Designing a minibinder for avidin/streptavidin from Shewanella denitrificans

Target sequence: MAMAQELTAMSAWVNQDGSTLYINSINAQGELTGSYINRAAGFACQNSPYPVNGWVFGTAISFSTKWLNSVESCNSITSWSGFYINTGGQGKISTLWQLVVNGSSSPSQILKGQDVFSQTSA

Starting binder: QKAKFTPEEKEALKEAAREARREGKTITAKVKLLGREYTLEFDKDGYLVSINSLEATLSILQVLREDQ

Predicted complex (target, then binder):
Amino acid sequence: MAMAQELTAMSAWVNQDGSTLYINSINAQGELTGSYINRAAGFACQNSPYPVNGWVFGTAISFSTKWLNSVESCNSITSWSGFYINTGGQGKISTLWQLVVNGSSSPSQILKGQDVFSQTSA
Amino acid sequence: QKAKFTPEEKEALKEAAREARREGKTITAKVKLLGREYTLEFDKDGYLVSINSLEATLSILQVLREDQ
């Protein structure tokens, strides 16, 4: 029997490149809100928060950001789909992501990759 | 702040995409950008289809659009 696992509001998650997902709220319907900060020094759309919305259903999670804020636009949307595991108090979210640039007109223009997030202090 | 790739770095990105188009096949390229190496995959039409860093992707796409 799988252990009941729950992602918590007001939590922070750092991926393998140092970027941070902040989960601000998860409501009773599983709707997630938060923000994402790209921490890759020297790259575009970094060091400022972008809005995140998504869903949690048990250990399943998805979330997306539009790369537009008051600081910079990168003219694209990223979506992550993945799963949550908590072992001994250490939470991880393992994801596959897709990125679509505004104006794409072919499925071959959808970029993809992987992100793994480890829980950290909010 | 947008990325400040050198002209050599920008050309390496553009050339990888052109190589995929010339060869008519998927190309995996390793490109050094801002002192770090990234692994990119381009399809037979020269479109970037995967990369091992989301954070770098946003800047790489800006460069590749200059060549389109």

The structures and binding effects described here all come from prediction, and none has been measured.

1. What do K2→E, D43→Y and L54→E do to the starting binder? Predicted affinity falls. Binder loop residues K2 and D43 only graze the target, whereas L54, in the second helix, rests against target T78, W80 and W97. The variant cannot be placed reliably, but burying a charge among those tryptophans is a likely cost.

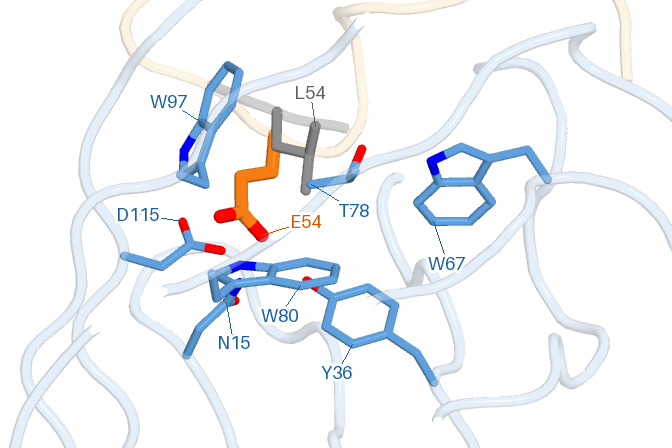
L54→E is overlaid on the earlier pose near target W80 and W97, with the old side chain gray, the new one orange and target residues blue. These views use one predicted model apiece and draw its polar contacts as dashes; the text goes by what most predictions agree on, which may be fewer bonds.

2. How does the starting binder respond to L54→P with S59→V? It comes out behind in the prediction, with no dependable placement. Proline could distort the second helix, and valine lacks the hydroxyl with which binder S59 hydrogen-bonds to the backbone of target A44. Either could be responsible.

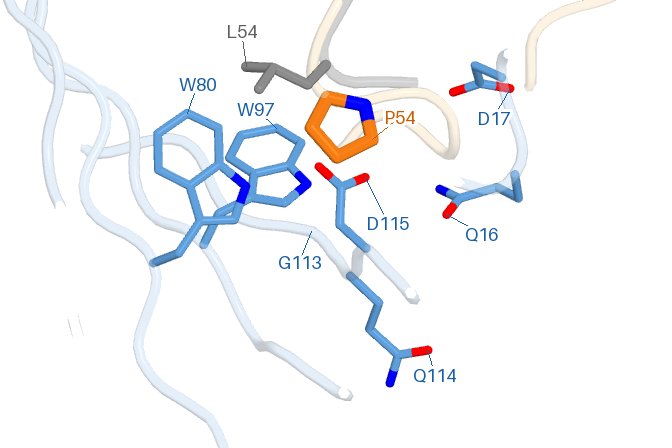
L54→P is overlaid on the earlier pose beside target W80 and W97.

3. What about D43→S, Y47→S and I51→L? Predicted affinity holds about level, so the starting binder stays. The two loop serines give up faint contacts with target S108 and Q109. In the binder's third strand, L51 keeps both the contact with target W97 and the backbone hydrogen bond to target K112, while binder T57 gains target L99. Little of substance seems to change.

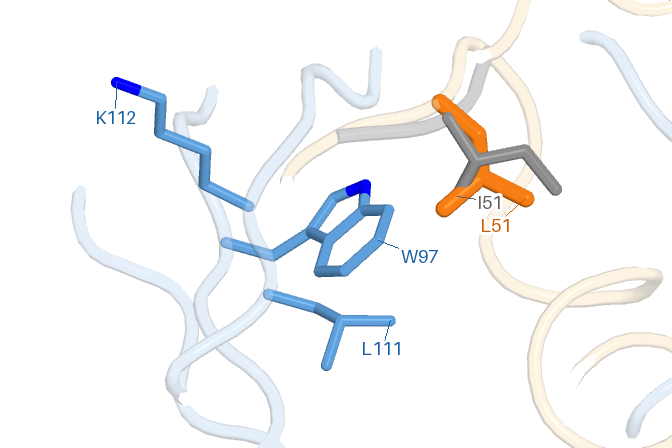
I51→L is shown with target W97, L111 and K112.

4. How do L48→A and L54→M fare together? Predicted affinity rises sharply, making this the best design so far. Binder M54 retains target T78, W80 and W97 and also reaches Y36, W67 and L99. Loop residue A48 largely withdraws from target L111, binder I51 shifts from target W97 to L111, and binder T57 meets target L99. A long, flexible methionine plausibly fills the aromatic pocket better, although neither substitution is tested alone.

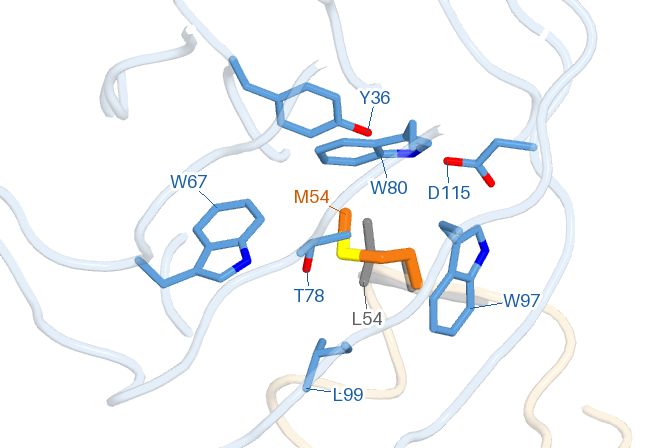
L54→M is shown among target Y36, W67, T78, W80, W97 and L99.

5. Starting from that design, what follows from S53→K and L58→E? The variant falls far behind in the prediction and has no reliable bound arrangement. Binder S53, just before the second helix, hydrogen-bonds to target D17, and binder L58 lies against target W67, C74 and L99. Lysine might suit the aspartate, but glutamate is probably a poor match for the hydrophobic patch.

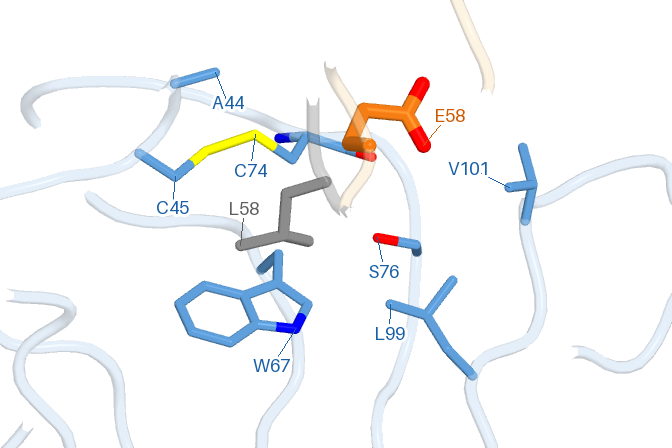
L58→E is overlaid on the earlier pose near target W67, C74 and L99.

6. What happens with K4→S and S59→V? Predicted affinity drops steeply. The binder's opening loop loses the backbone hydrogen bond from position 4 to target G42. Binder V59 still touches target F43, as the serine does, but cannot bond to the backbone of A44. Losing both links probably loosens the hold on this target loop.

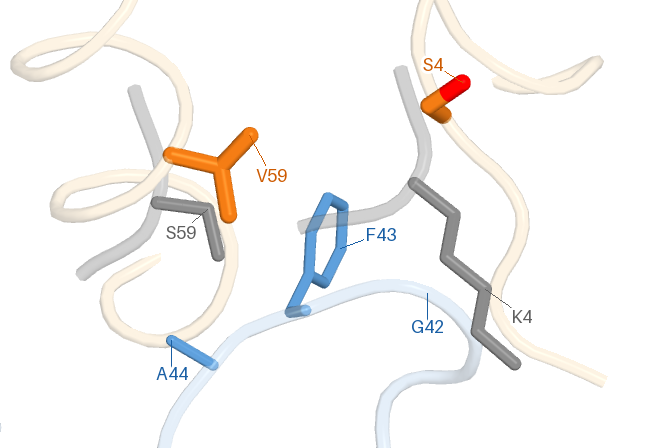
K4→S and S59→V are shown beside target G42, F43 and A44.

7. Where do L34→I, S50→A and I51→V leave the binder? It comes out ahead in the prediction and becomes the best design so far. Loop residue I34 keeps target G42 and F43, and A50 still just brushes target K112. Binder V51 preserves the backbone bond to K112 but loses target L111. With nothing gained, the contacts do not explain the improvement.

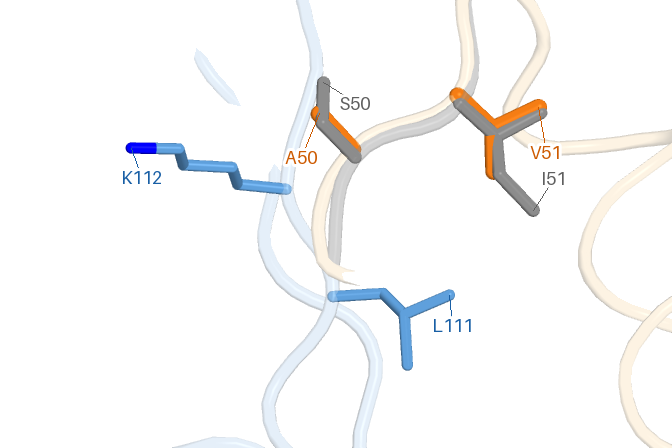
S50→A and I51→V are shown with target L111 and K112.

8. What is the effect of adding A3→H, M54→I and A56→Y? Predicted affinity falls a long way, and the binder's position becomes uncertain. Binder A3 and A56 both sit by target F43, where larger rings may not fit. Isoleucine, shorter and branched near the backbone, may also fill the pocket less well than binder M54.

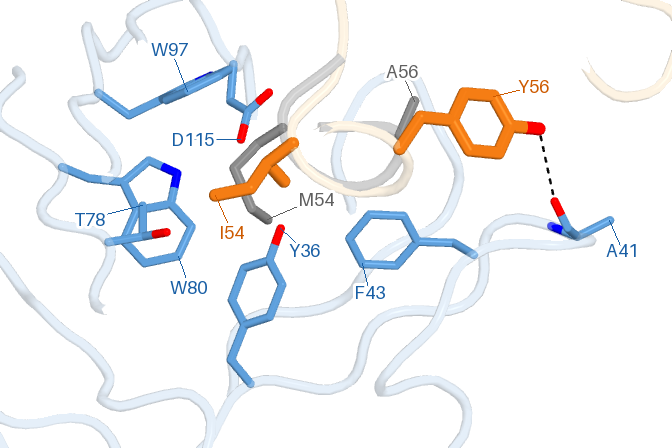
M54→I and A56→Y are shown with target Y36, F43, W80 and W97.

9. How does the prediction treat A3→K, F5→K and Y38→S? This variant lands far behind, without a trustworthy pose. Binder F5 in the opening loop and Y38 in the second strand both lean on target F43, with binder A3 nearby. Replacing them with charged or small polar residues probably dismantles that ring's hydrophobic cradle.

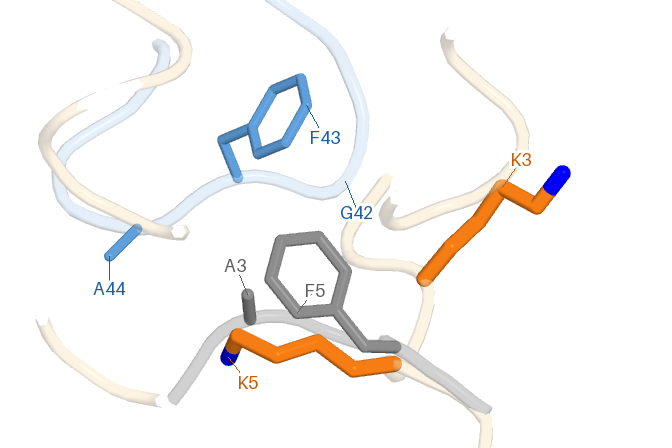
A3→K and F5→K are overlaid on the earlier pose near target G42, F43 and A44.

10. What comes of Y38→W, S53→T and L58→Y? There is a large fall in predicted affinity. Binder W38 still meets target F43, and T53 still bonds to target D17. Binder Y58, however, keeps only target C74, losing W67 and L99, while binder L61 loses target V101. Binder E55 also rearranges, gaining a backbone bond to target N38. The pattern suggests that tyrosine fits poorly in the leucine's space.

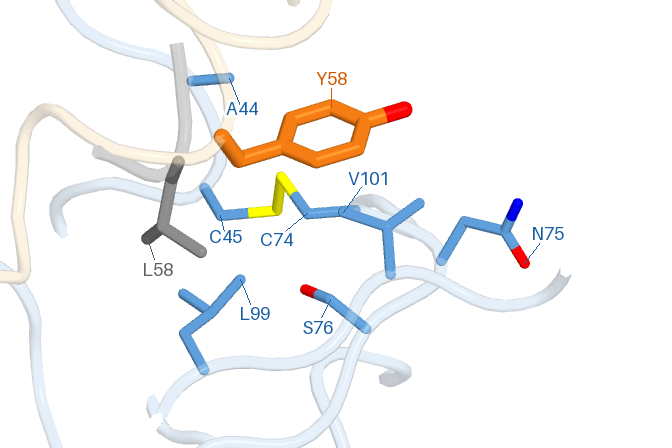
L58→Y is shown near target C74, L99 and V101.

11. And R36→D with A48→S? The pair comes out far behind in the prediction, which settles on no clear pose. Binder R36, in the second strand, forms a salt bridge with target D17, so aspartate would turn attraction into repulsion. That seems a likelier cause than changing binder A48, which only skims target S108 and L111.

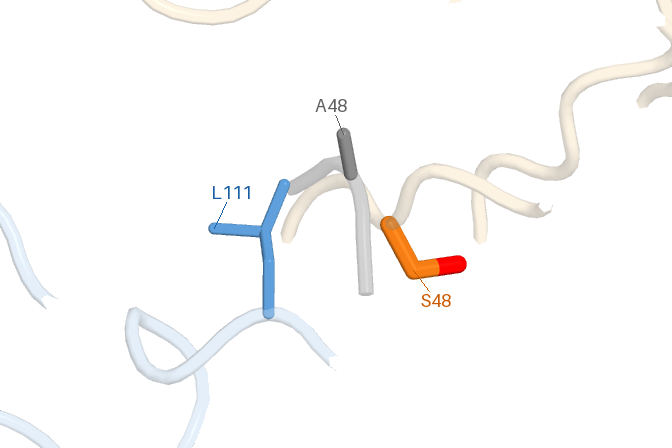
A48→S is overlaid on the earlier pose beside target L111.

12. How do L33→M, L61→F and Q62→A compare with the best design so far? Predicted affinity falls. Binder M33, in the first strand, newly reaches target F43, and helix residue F61 adds target L99 to V101 and L111. Binder A62 loses faint contacts with target A44 and C74, and the salt bridge from binder R36 to target D17 disappears. These losses may outweigh the added hydrophobic contact.

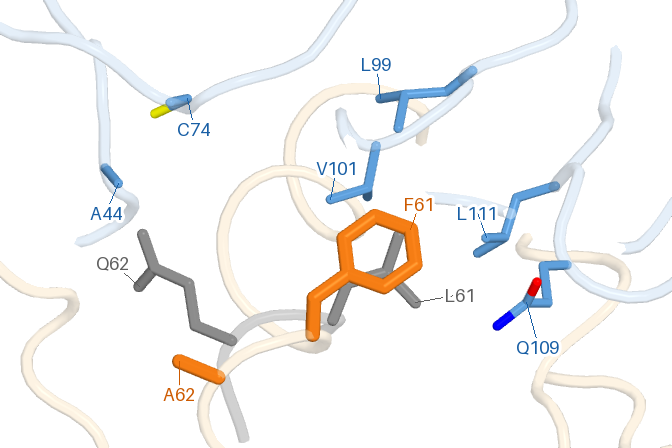
L61→F and Q62→A are shown with target A44, C74, L99, V101 and L111.

13. What do Y38→M, D43→S and M54→K bring? Predicted affinity plunges, and no placement is convincing. Lysine resembles methionine in reach but would carry a charge into the target's aromatic pocket, while binder position 38 gives up its ring beside target F43. D43→S is a weaker suspect, having appeared in the neutral third variant.

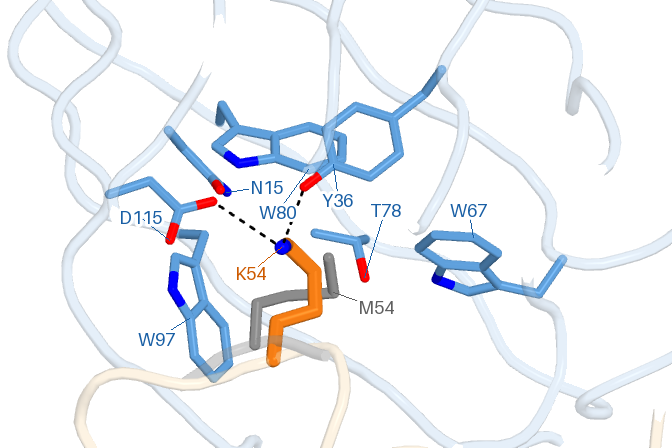
M54→K is shown among target Y36, W67, W80 and W97.

14. What results from A3→R, M54→P and L61→S? The variant trails by a wide margin in the prediction, with its pose unresolved. Proline cannot match the reach of binder M54, and serine would strip the hydrophobic contact between binder position 61 and target V101 and L111. Arginine may also crowd the target loop around F43.

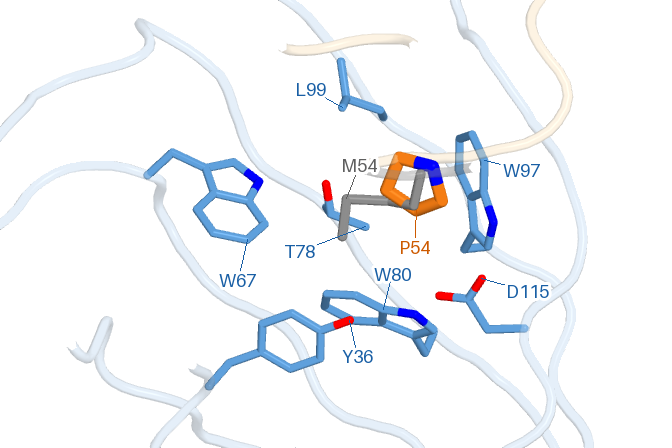
M54→P is shown with target Y36, W67, W80 and W97.

15. How much do K4→N and S53→N matter? Predicted affinity falls sharply. Both hydrogen bonds survive, from the backbone of binder N4 to target G42 and from binder N53 to target D17. Elsewhere, binder M54, E55 and T57 lose contact with target L99, D17 and W97, respectively. The second helix may sit less snugly, though the substituted residues' own contacts do not explain the drop.

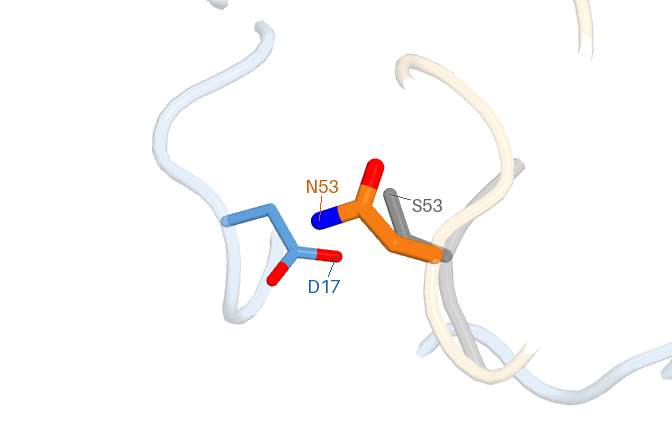
S53→N is shown beside target D17.

16. What is the outcome of L33→A with Y47→M? The binder comes out far behind in the prediction and cannot be positioned with confidence. Its loop residue Y47 lies against target S108 and Q109, yet serine is tolerated there in the third variant. Binder L33 has no lasting target contact, so shortening it might instead weaken the binder's own fold. The contacts leave the cause open.

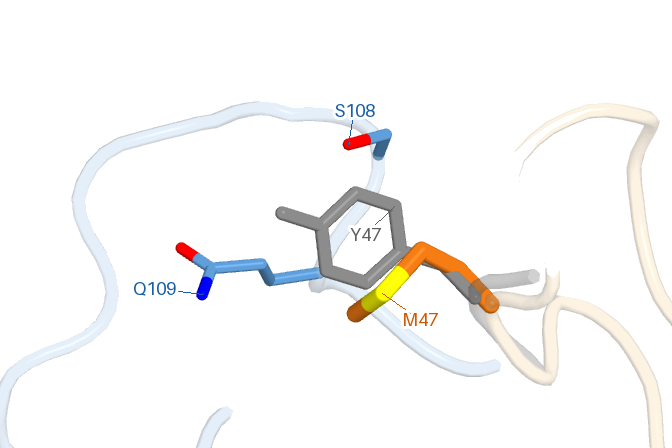
Y47→M is shown with target S108 and Q109.

17. How does the design take I34→S, M54→W and R65→Q? Predicted affinity falls heavily, leaving the binding arrangement in doubt. Tryptophan may be too bulky and rigid for a pocket already lined with rings. Serine would also remove the hydrophobic surface that binder I34 offers target G42 and F43, and glutamine shortens the helix side chain that meets target V101.

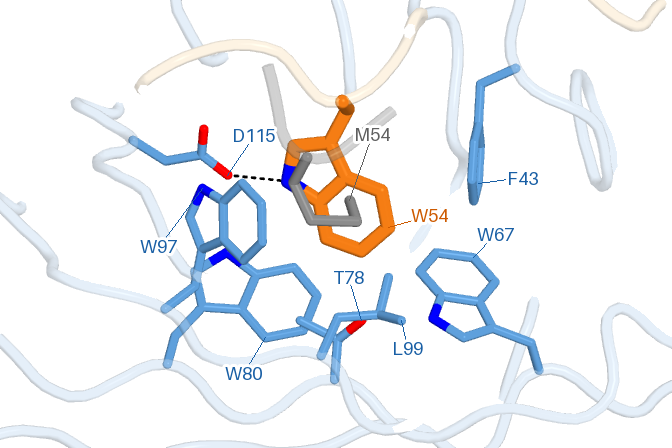
M54→W is shown among target W67, W80, W97 and L99.

18. What happens with E55→D and L61→I? Predicted affinity rises, and both substitutions are kept. Binder D55, in the second helix, retains hydrogen bonds to target S19 and Y36 but loses the one to N15. It remains near the negative charge of target D17 but is no longer close to D115, which may ease repulsion. Binder I61 keeps target V101 and L111, binder R65 gains a bond to the backbone of target Q109, and binder M54 loses target L99. The two substitutions' contributions cannot be separated.

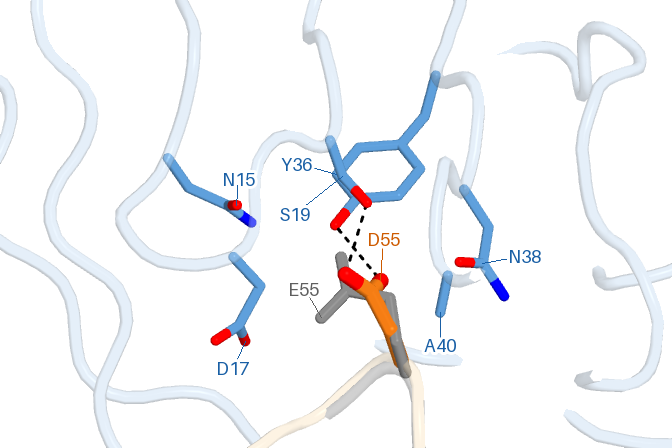
E55→D is shown with target N15, D17, S19, Y36 and N38.

This last variant is the best overall, far ahead of the starting binder in predicted affinity and with a confidently modelled interface. It carries L34→I, L48→A, S50→A, I51→V, L54→M, E55→D and L61→I.

Final binder: QKAKFTPEEKEALKEAAREARREGKTITAKVKLIGREYTLEFDKDGYAVAVNSMDATLSIIQVLREDQ

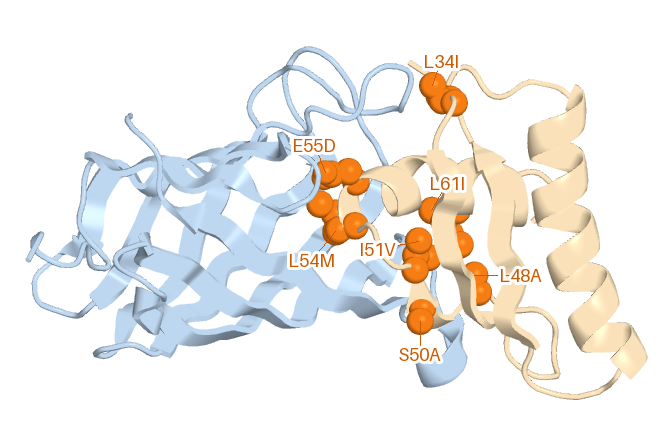
The final complex shows the target in pale blue and the binder in pale orange, with side chains that differ from the start as orange spheres.

The predictions favor a binder whose second helix fills the target's aromatic pocket, with flexible, uncharged M54 among target Y36, W67, W80 and W97. Binder L58 and I61 supply aliphatic side chains for the neighboring surface around target L99, V101 and L111. Binder D55 offers a short carboxylate to target S19 and Y36, while binder R36 and S53 meet target D17 with a positive charge and a hydroxyl.

Around target F43, they favor hydrophobic F5, I34 and Y38 on the binder, small A3 and A56, and an S59 hydroxyl for the backbone of target A44. Backbone bonds join binder K4 to target G42 and binder V49 and V51 to target K112.

Because substitutions always come in groups, the cautions for individual positions are inferences. The predictions argue against charge, proline, isoleucine or tryptophan at binder position 54, charge at 58, aromatic rings at 58 or 61, an acid at 36, and stripping the hydrophobic side chains that surround target F43.